Client: The target is a plasmid stabilization protein from the Microgenomates group, possibly just one domain of it: MKRVLFHPRSLKFLKKISKSDSTRVLNHISQLENVRKHPNLDIKKLATAKKTYRLRVGTIRVIFEMGENSNIIYIHDIDYRGNIY

The starting antibody Fv is: VH: EVQLQESGPSLVKPSQTLSLTCSVTGDSLTSLIRSWIRKFPGNKLEYMGYINLVEFTYYHPSLKSRISITRDTSKNQYYLQLNSVTTEDTATYYCARKSFDYWGQGTSVTVSS VL: DIVLTQSPATLSVTPGDSVSLSCRASQSIGNNLHWYQQKSHESPRLLIKYASTRESGIPSRFSGSGSGTDFTLSINSVETEDFGMYFCQQSLTDLITFGGGTKLEIK

The two are predicted to dock like this:
Amino acid sequence: MKRVLFHPRSLKFLKKISKSDSTRVLNHISQLENVRKHPNLDIKKLATAKKTYRLRVGTIRVIFEMGENSNIIYIHDIDYRGNIY
Amino acid sequence: EVQLQESGPSLVKPSQTLSLTCSVTGDSLTSLIRSWIRKFPGNKLEYMGYINLVEFTYYHPSLKSRISITRDTSKNQYYLQLNSVTTEDTATYYCARKSFDYWGQGTSVTVSS
Amino acid sequence: DIVLTQSPATLSVTPGDSVSLSCRASQSIGNNLHWYQQKSHESPRLLIKYASTRESGIPSRFSGSGSGTDFTLSINSVETEDFGMYFCQQSLTDLITFGGGTKLEIK
Repeated sequence: MKRVLFHPRSLKFLKKISKSDSTRVLNHISQLENVRKHPNLDIKKLATAKKTYRLRVGTIRVIFEMGENSNIIYIHDIDYRGNIY
Repeated sequence: EVQLQESGPSLVKPSQTLSLTCSVTGDSLTSLIRSWIRKFPGNKLEYMGYINLVEFTYYHPSLKSRISITRDTSKNQYYLQLNSVTTEDTATYYCARKSFDYWGQGTSVTVSS
Repeated sequence: DIVLTQSPATLSVTPGDSVSLSCRASQSIGNNLHWYQQKSHESPRLLIKYASTRESGIPSRFSGSGSGTDFTLSINSVETEDFGMYFCQQSLTDLITFGGGTKLEIK
């Protein structure tokens, strides 16, 4: 079972958006524990960084790191899609 | 390993407040969104609501006037408070994570004079 | 509210029979439908998520199908350990709802 660690800026973003969006993002993040069992997840590997992925939740993007040999998922950033690129 | 365990009284008098605790052991994804569910006599399940990691809550519309879900992250505990109970609140109460793949054992609560 | 209607309410069968349990949603929920088994004095057990994805450790005799509004849980060759309650649950909205259940009992 994997643990999730949040960068402080990601927690700040979750507090600033609507409760509906905050909960939807957190629910999708919780599903990263077993991606194979959650076919609705929109995940893409980022070519520019090692072990780094993007999860899309509506207009919100989650940048996270997940190592093959690690039971930790690190949430680097959460932001609207227009602010990342 | 993650485990969830409900605790609280098994008998509550009408008009009193039902208070339950969900204790979570292990540091896992289950702490992001904590849900309370109850099962009535007759096997009907009702989703009561949740609290998320940043303390936003959702409550079932029929319960919104008398339910409160809170947490204490230092104790890794989540709490259900249901005010002004009646015999219709007699049920088995479960805590679970929102994906419902991990459920507590359940605690049976009877509301009776 | 998204209402889930399960049928039949009770299904009486002999071990070895194959059965299908129905869940109908009051509006389209895509594949956001999940199936649970609950035996007496136990917590619910997740069987199938997202209409058709079997949870780890669930026997292959359980399968799910459907999308939109009509969903089916199939049990191929029922075993004595399979008797109990079966519930569907939708996760499309924050107001999560469960079906009324189907009791699978020995004939």

Consultant: Every structure and effect on binding here is computed, not measured in an experiment.

Client: Numbering each chain sequentially, the first mutant is heavy L29Q. The leucine lies against target V4, S30 and E33. What happens?

Consultant: It is predicted to improve binding and becomes the template, the design to beat. Glutamine only grazes target R3 and V4, so added contact is no explanation; this partly polar edge may simply suit a polar residue.

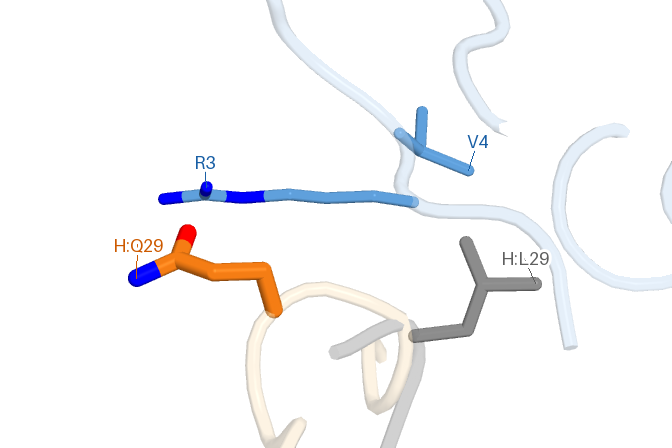
Heavy L29Q near target R3 and V4, with the old side chain gray, the new one orange and the target's residues blue. Here and below, any dashes link polar atoms that lie close in one sampled model; the discussion ignores those that don't recur across predictions.

Client: What about heavy F56E with heavy D101P? F56 rests on target K15, K19 and S22, while D101 sits near the like-charged target E33.

Consultant: This mutant ranks far lower, with no reliable pose. Removing a repulsion sounds helpful, but proline constrains the backbone and glutamate sacrifices a ring. The pair cannot tell us which matters.

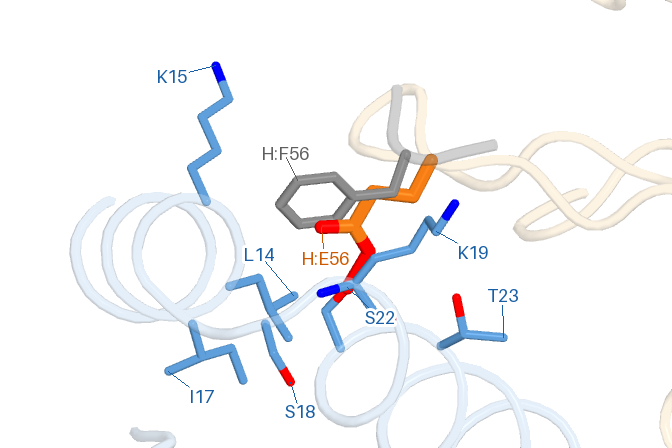
Heavy F56E near target K15, K19 and S22.

Client: And heavy E55D, where the glutamate makes no lasting target contact?

Consultant: Predicted binding is weaker, so the template stays. Aspartate makes no lasting contact either, and heavy T30 gains one with target V4. The contacts don't explain the decline.

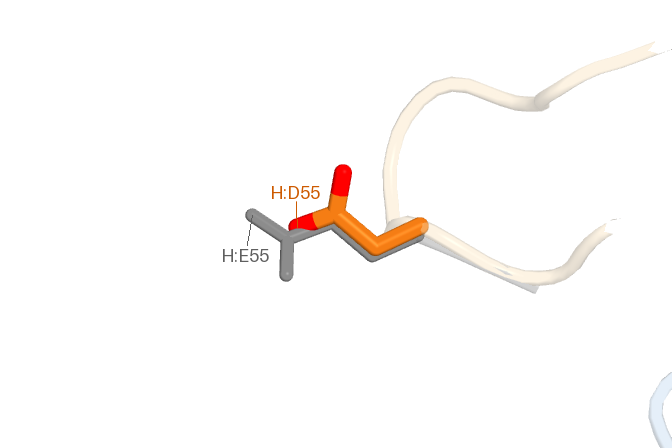
Heavy E55D, with no target residue close enough to draw.

Client: Take heavy Q29M, L32Y and Y50R with light T53Y. Heavy Q29 grazes target R3 and V4, heavy L32 meets F6, L26, I29 and S30, heavy Y50 hydrogen-bonds to T23, and light T53 touches K37.

Consultant: The combination is far inferior by the score, and its placement is uncertain. Tyrosine might crowd the hydrophobic patch around heavy L32, but no edit can be singled out.

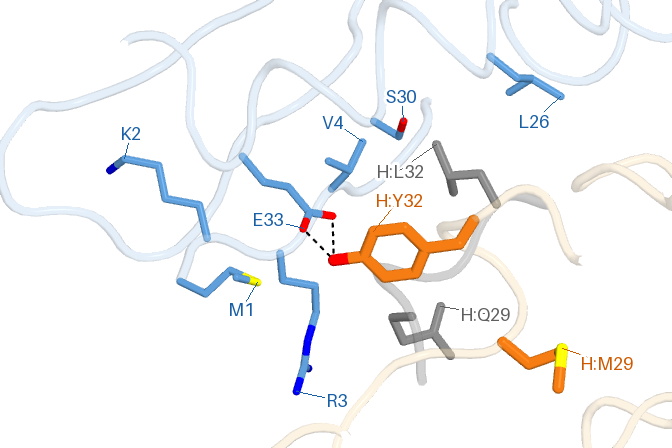
Heavy L32Y and Q29M near target V4, L26, S30 and E33.

Client: What does heavy F56E do alone, replacing the ring against target K15, K19 and S22?

Consultant: It is predicted to impair binding severely, leaving no dependable pose even without heavy D101P. Nearby lysines might seem to invite an acid, but their long hydrocarbon stems probably favor a flat ring.

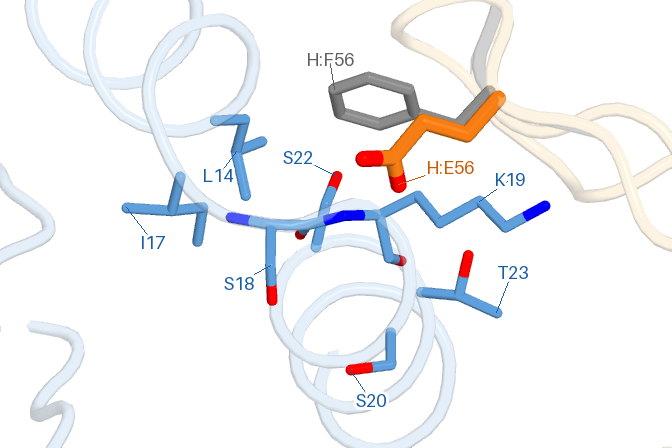
Heavy F56E near target K19 and S22, with the mutant laid onto the earlier design's pose.

Client: And heavy F56H, at that same site?

Consultant: It ranks higher and becomes the template. Histidine still lies against target K15 and K19, and adds hydrogen bonds to S22 and the K15 backbone. Heavy T30 also picks up target V4. The site seems to reward a ring that can hydrogen-bond.

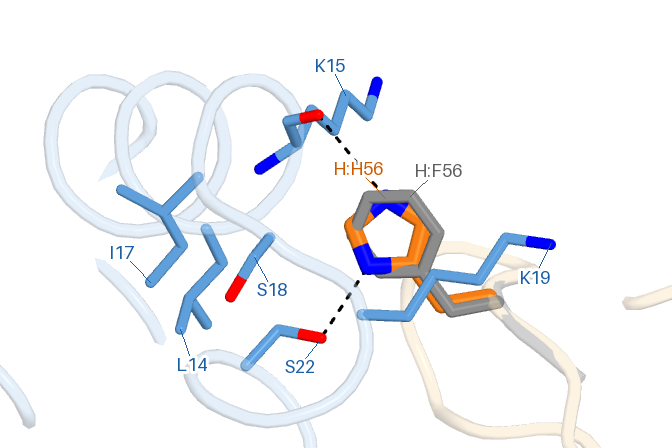
Heavy F56H near target K15, K19 and S22.

Client: How does heavy V54A fare? The valine nestles against target L14 and K15.

Consultant: It is computed to be highly unfavorable, with no trustworthy pose. Alanine lacks valine's branches and probably leaves a hydrophobic gap.

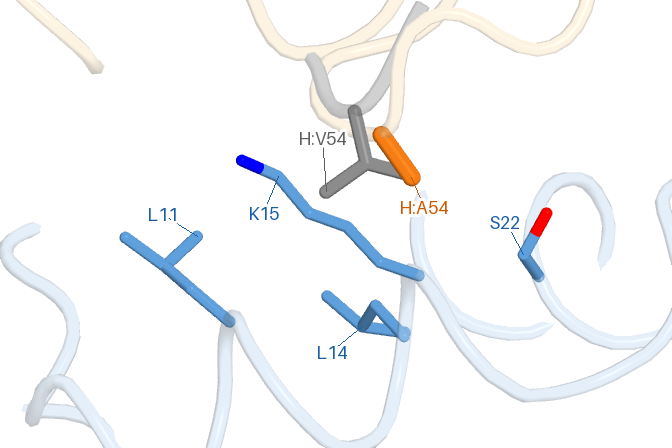
Heavy V54A near target L14 and K15.

Client: Then heavy V54I, a larger residue against target L14 and K15?

Consultant: Predicted binding is much weaker here too, and the pose is unresolved. Since both shrinking and enlarging cost so much, the space seems closely fitted to valine, which stays.

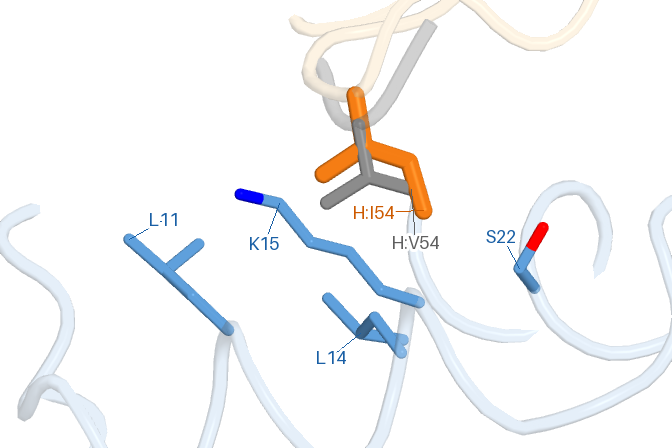
Heavy V54I near target L14 and K15.

Client: Consider heavy L53M with light K49Y. The leucine contacts target F6 and L26, and the framework lysine contacts K37.

Consultant: The mutant ranks far lower, without a credible pose. Flexible methionine may fit the hydrophobic patch poorly, or tyrosine may be too bulky; the two aren't separated.

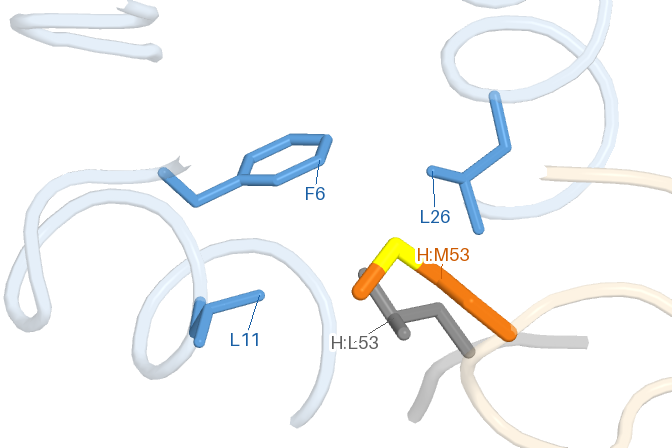
Heavy L53M near target F6, L11 and L26.

Client: What of heavy S28G and K98Y? S28 has no stable target contact, and K98 just brushes target N27.

Consultant: The pair is superior by the score and becomes the template. Tyrosine settles against target T23 and N27, glycine makes no steady contact, and heavy T30 loses target V4. A broad ring covering the helix is a plausible cause, though glycine could contribute through loop shape.

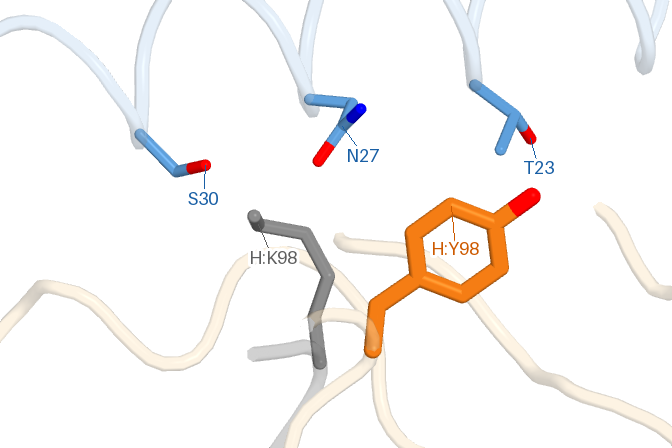
Heavy K98Y near target T23, N27 and S30.

Client: Now heavy V54S with light E55Q. The valine touches target L14 and K15, and the glutamate skims K37.

Consultant: Together they are predicted to impair binding sharply, and no clear pose emerges. Small, polar serine fits the pattern of valine being hard to replace, but losing a negative charge near target K37 could also matter.

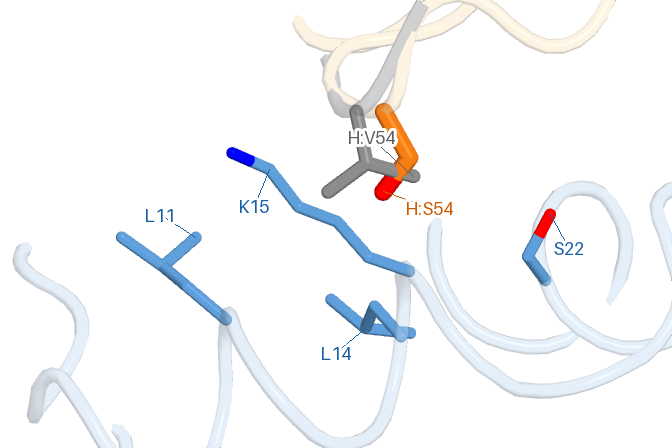
Heavy V54S near target L14 and K15.

Client: How about heavy L32W, L53G and Y98D with light K49R? Heavy L32 and L53 share target F6 and L26, heavy Y98 covers T23 and N27, and light K49 lightly touches K37 and H38.

Consultant: This set is computed to be strongly unfavorable, with its docking in doubt. Tryptophan may overfill the hydrophobic patch, glycine strips away a side chain there, and aspartate removes a ring. Any of these, or the arginine, could be responsible.

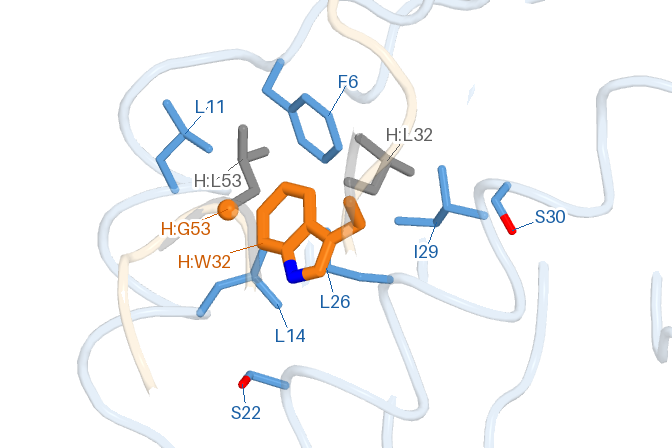
Heavy L32W and L53G near target F6, L26 and I29, with the mutant laid onto the earlier design's pose.

Client: And heavy G28P, L53I, E55D and T57I? L53 contacts target F6, L11 and L26, T57 grazes K19, and G28 and E55 have no steady partner.

Consultant: Predicted binding is stronger, and all four enter the template. Heavy I53 keeps target F6 and L26 but loses L11, heavy I57 still only grazes K19, and heavy P28 and D55 hold no steady contact. Proline and the branched isoleucines may stiffen the loops, though the contacts show no cause. E55D ranked lower alone, so it may be a passenger or depend on its neighbors.

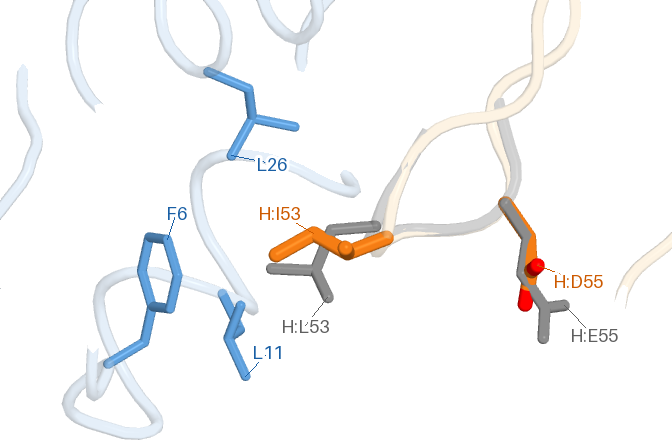
Heavy L53I and E55D, with target F6, L11 and L26.

Client: Next, heavy T30Q and V54Y with light K49N and Y50L. Heavy T30 skims target K2 to V4, S30 and E33, and heavy V54 meets L14 and K15. Light K49 hydrogen-bonds to target K37's backbone; light Y50 hydrogen-bonds to Q31 and touches P39 and N40.

Consultant: It ranks much lower and cannot be placed reliably. Tyrosine probably overfills the valine's space, and leucine cannot make the bond to target Q31, but the blame can't be divided.

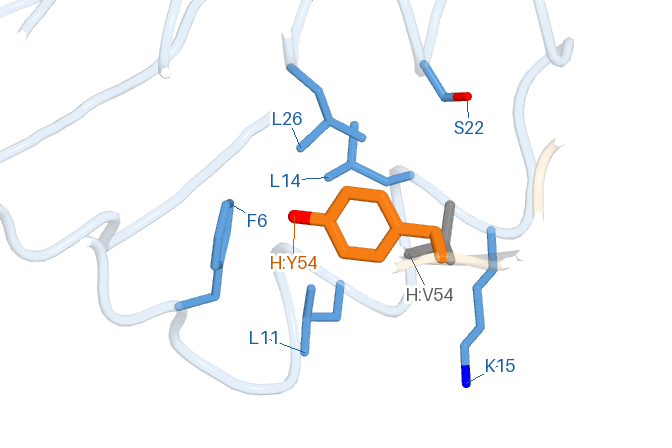
Heavy V54Y near target L14 and K15, with the mutant laid onto the earlier design's pose.

Client: What about heavy Y50N and Y58F with light N32K and T53I? Heavy Y50 hydrogen-bonds to target T23 and the K19 backbone, and heavy Y58 leans on K19. Light N32 has no steady contact, and light T53 brushes target K37 and P39.

Consultant: The mutant is predicted to improve binding and becomes the template. Light I53 rests against target P39, a hydrophobic match that may help. Yet heavy N50 only grazes target T23, heavy F58 and light K32 lack steady contacts, and heavy Q29 loses target R3. The contacts explain the gain only partly.

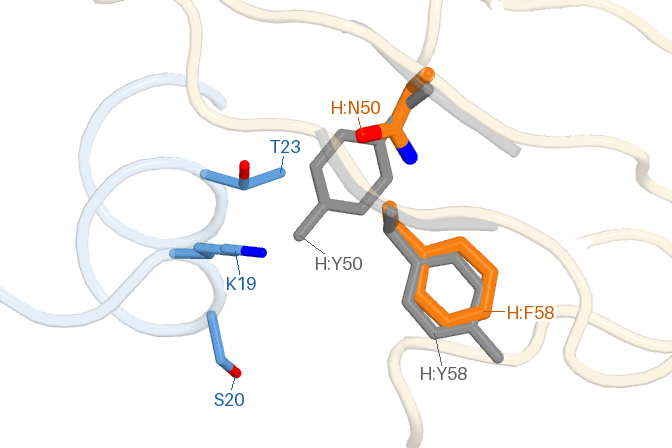
Heavy Y50N and Y58F near target K19, S20 and T23.

Client: Which design is best overall?

Consultant: That one, which ranks far above the start and has a confidently predicted interface. It carries heavy S28P, L29Q, Y50N, L53I, E55D, F56H, T57I, Y58F and K98Y, plus light N32K and T53I: VH: EVQLQESGPSLVKPSQTLSLTCSVTGDPQTSLIRSWIRKFPGNKLEYMGNINIVDHIFYHPSLKSRISITRDTSKNQYYLQLNSVTTEDTATYYCARYSFDYWGQGTSVTVSS VL: DIVLTQSPATLSVTPGDSVSLSCRASQSIGNKLHWYQQKSHESPRLLIKYASIRESGIPSRFSGSGSGTDFTLSINSVETEDFGMYFCQQSLTDLITFGGGTKLEIK

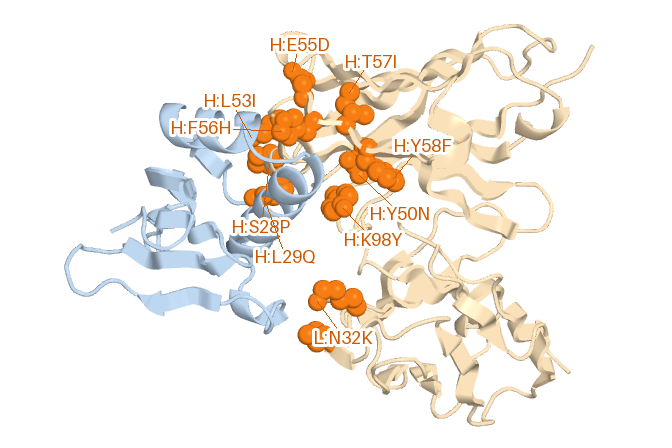
The final complex, with the target pale blue, the binder pale orange and side chains that differ from the start as orange spheres.

Client: So what does this target want from a binder?

Consultant: The predictions favor medium-sized aliphatic residues, heavy L32, I33 and I53, over target F6 and L26, and specifically valine at heavy 54 against L14 and K15. They favor a hydrogen-bonding ring at heavy 56 and a polar edge residue at heavy 29. Heavy N52 bonds to target S22 and T23, beside the ring of heavy Y98. On the light chain, K49 meets target K37, Y50 bonds to Q31, I53 covers P39 and D94 bonds to S20.

The clearest things to avoid are resizing heavy V54 and putting glutamate at heavy 56. Bulky aromatics at heavy 32 and replacements for light K49 also look risky, though they appear only in combinations.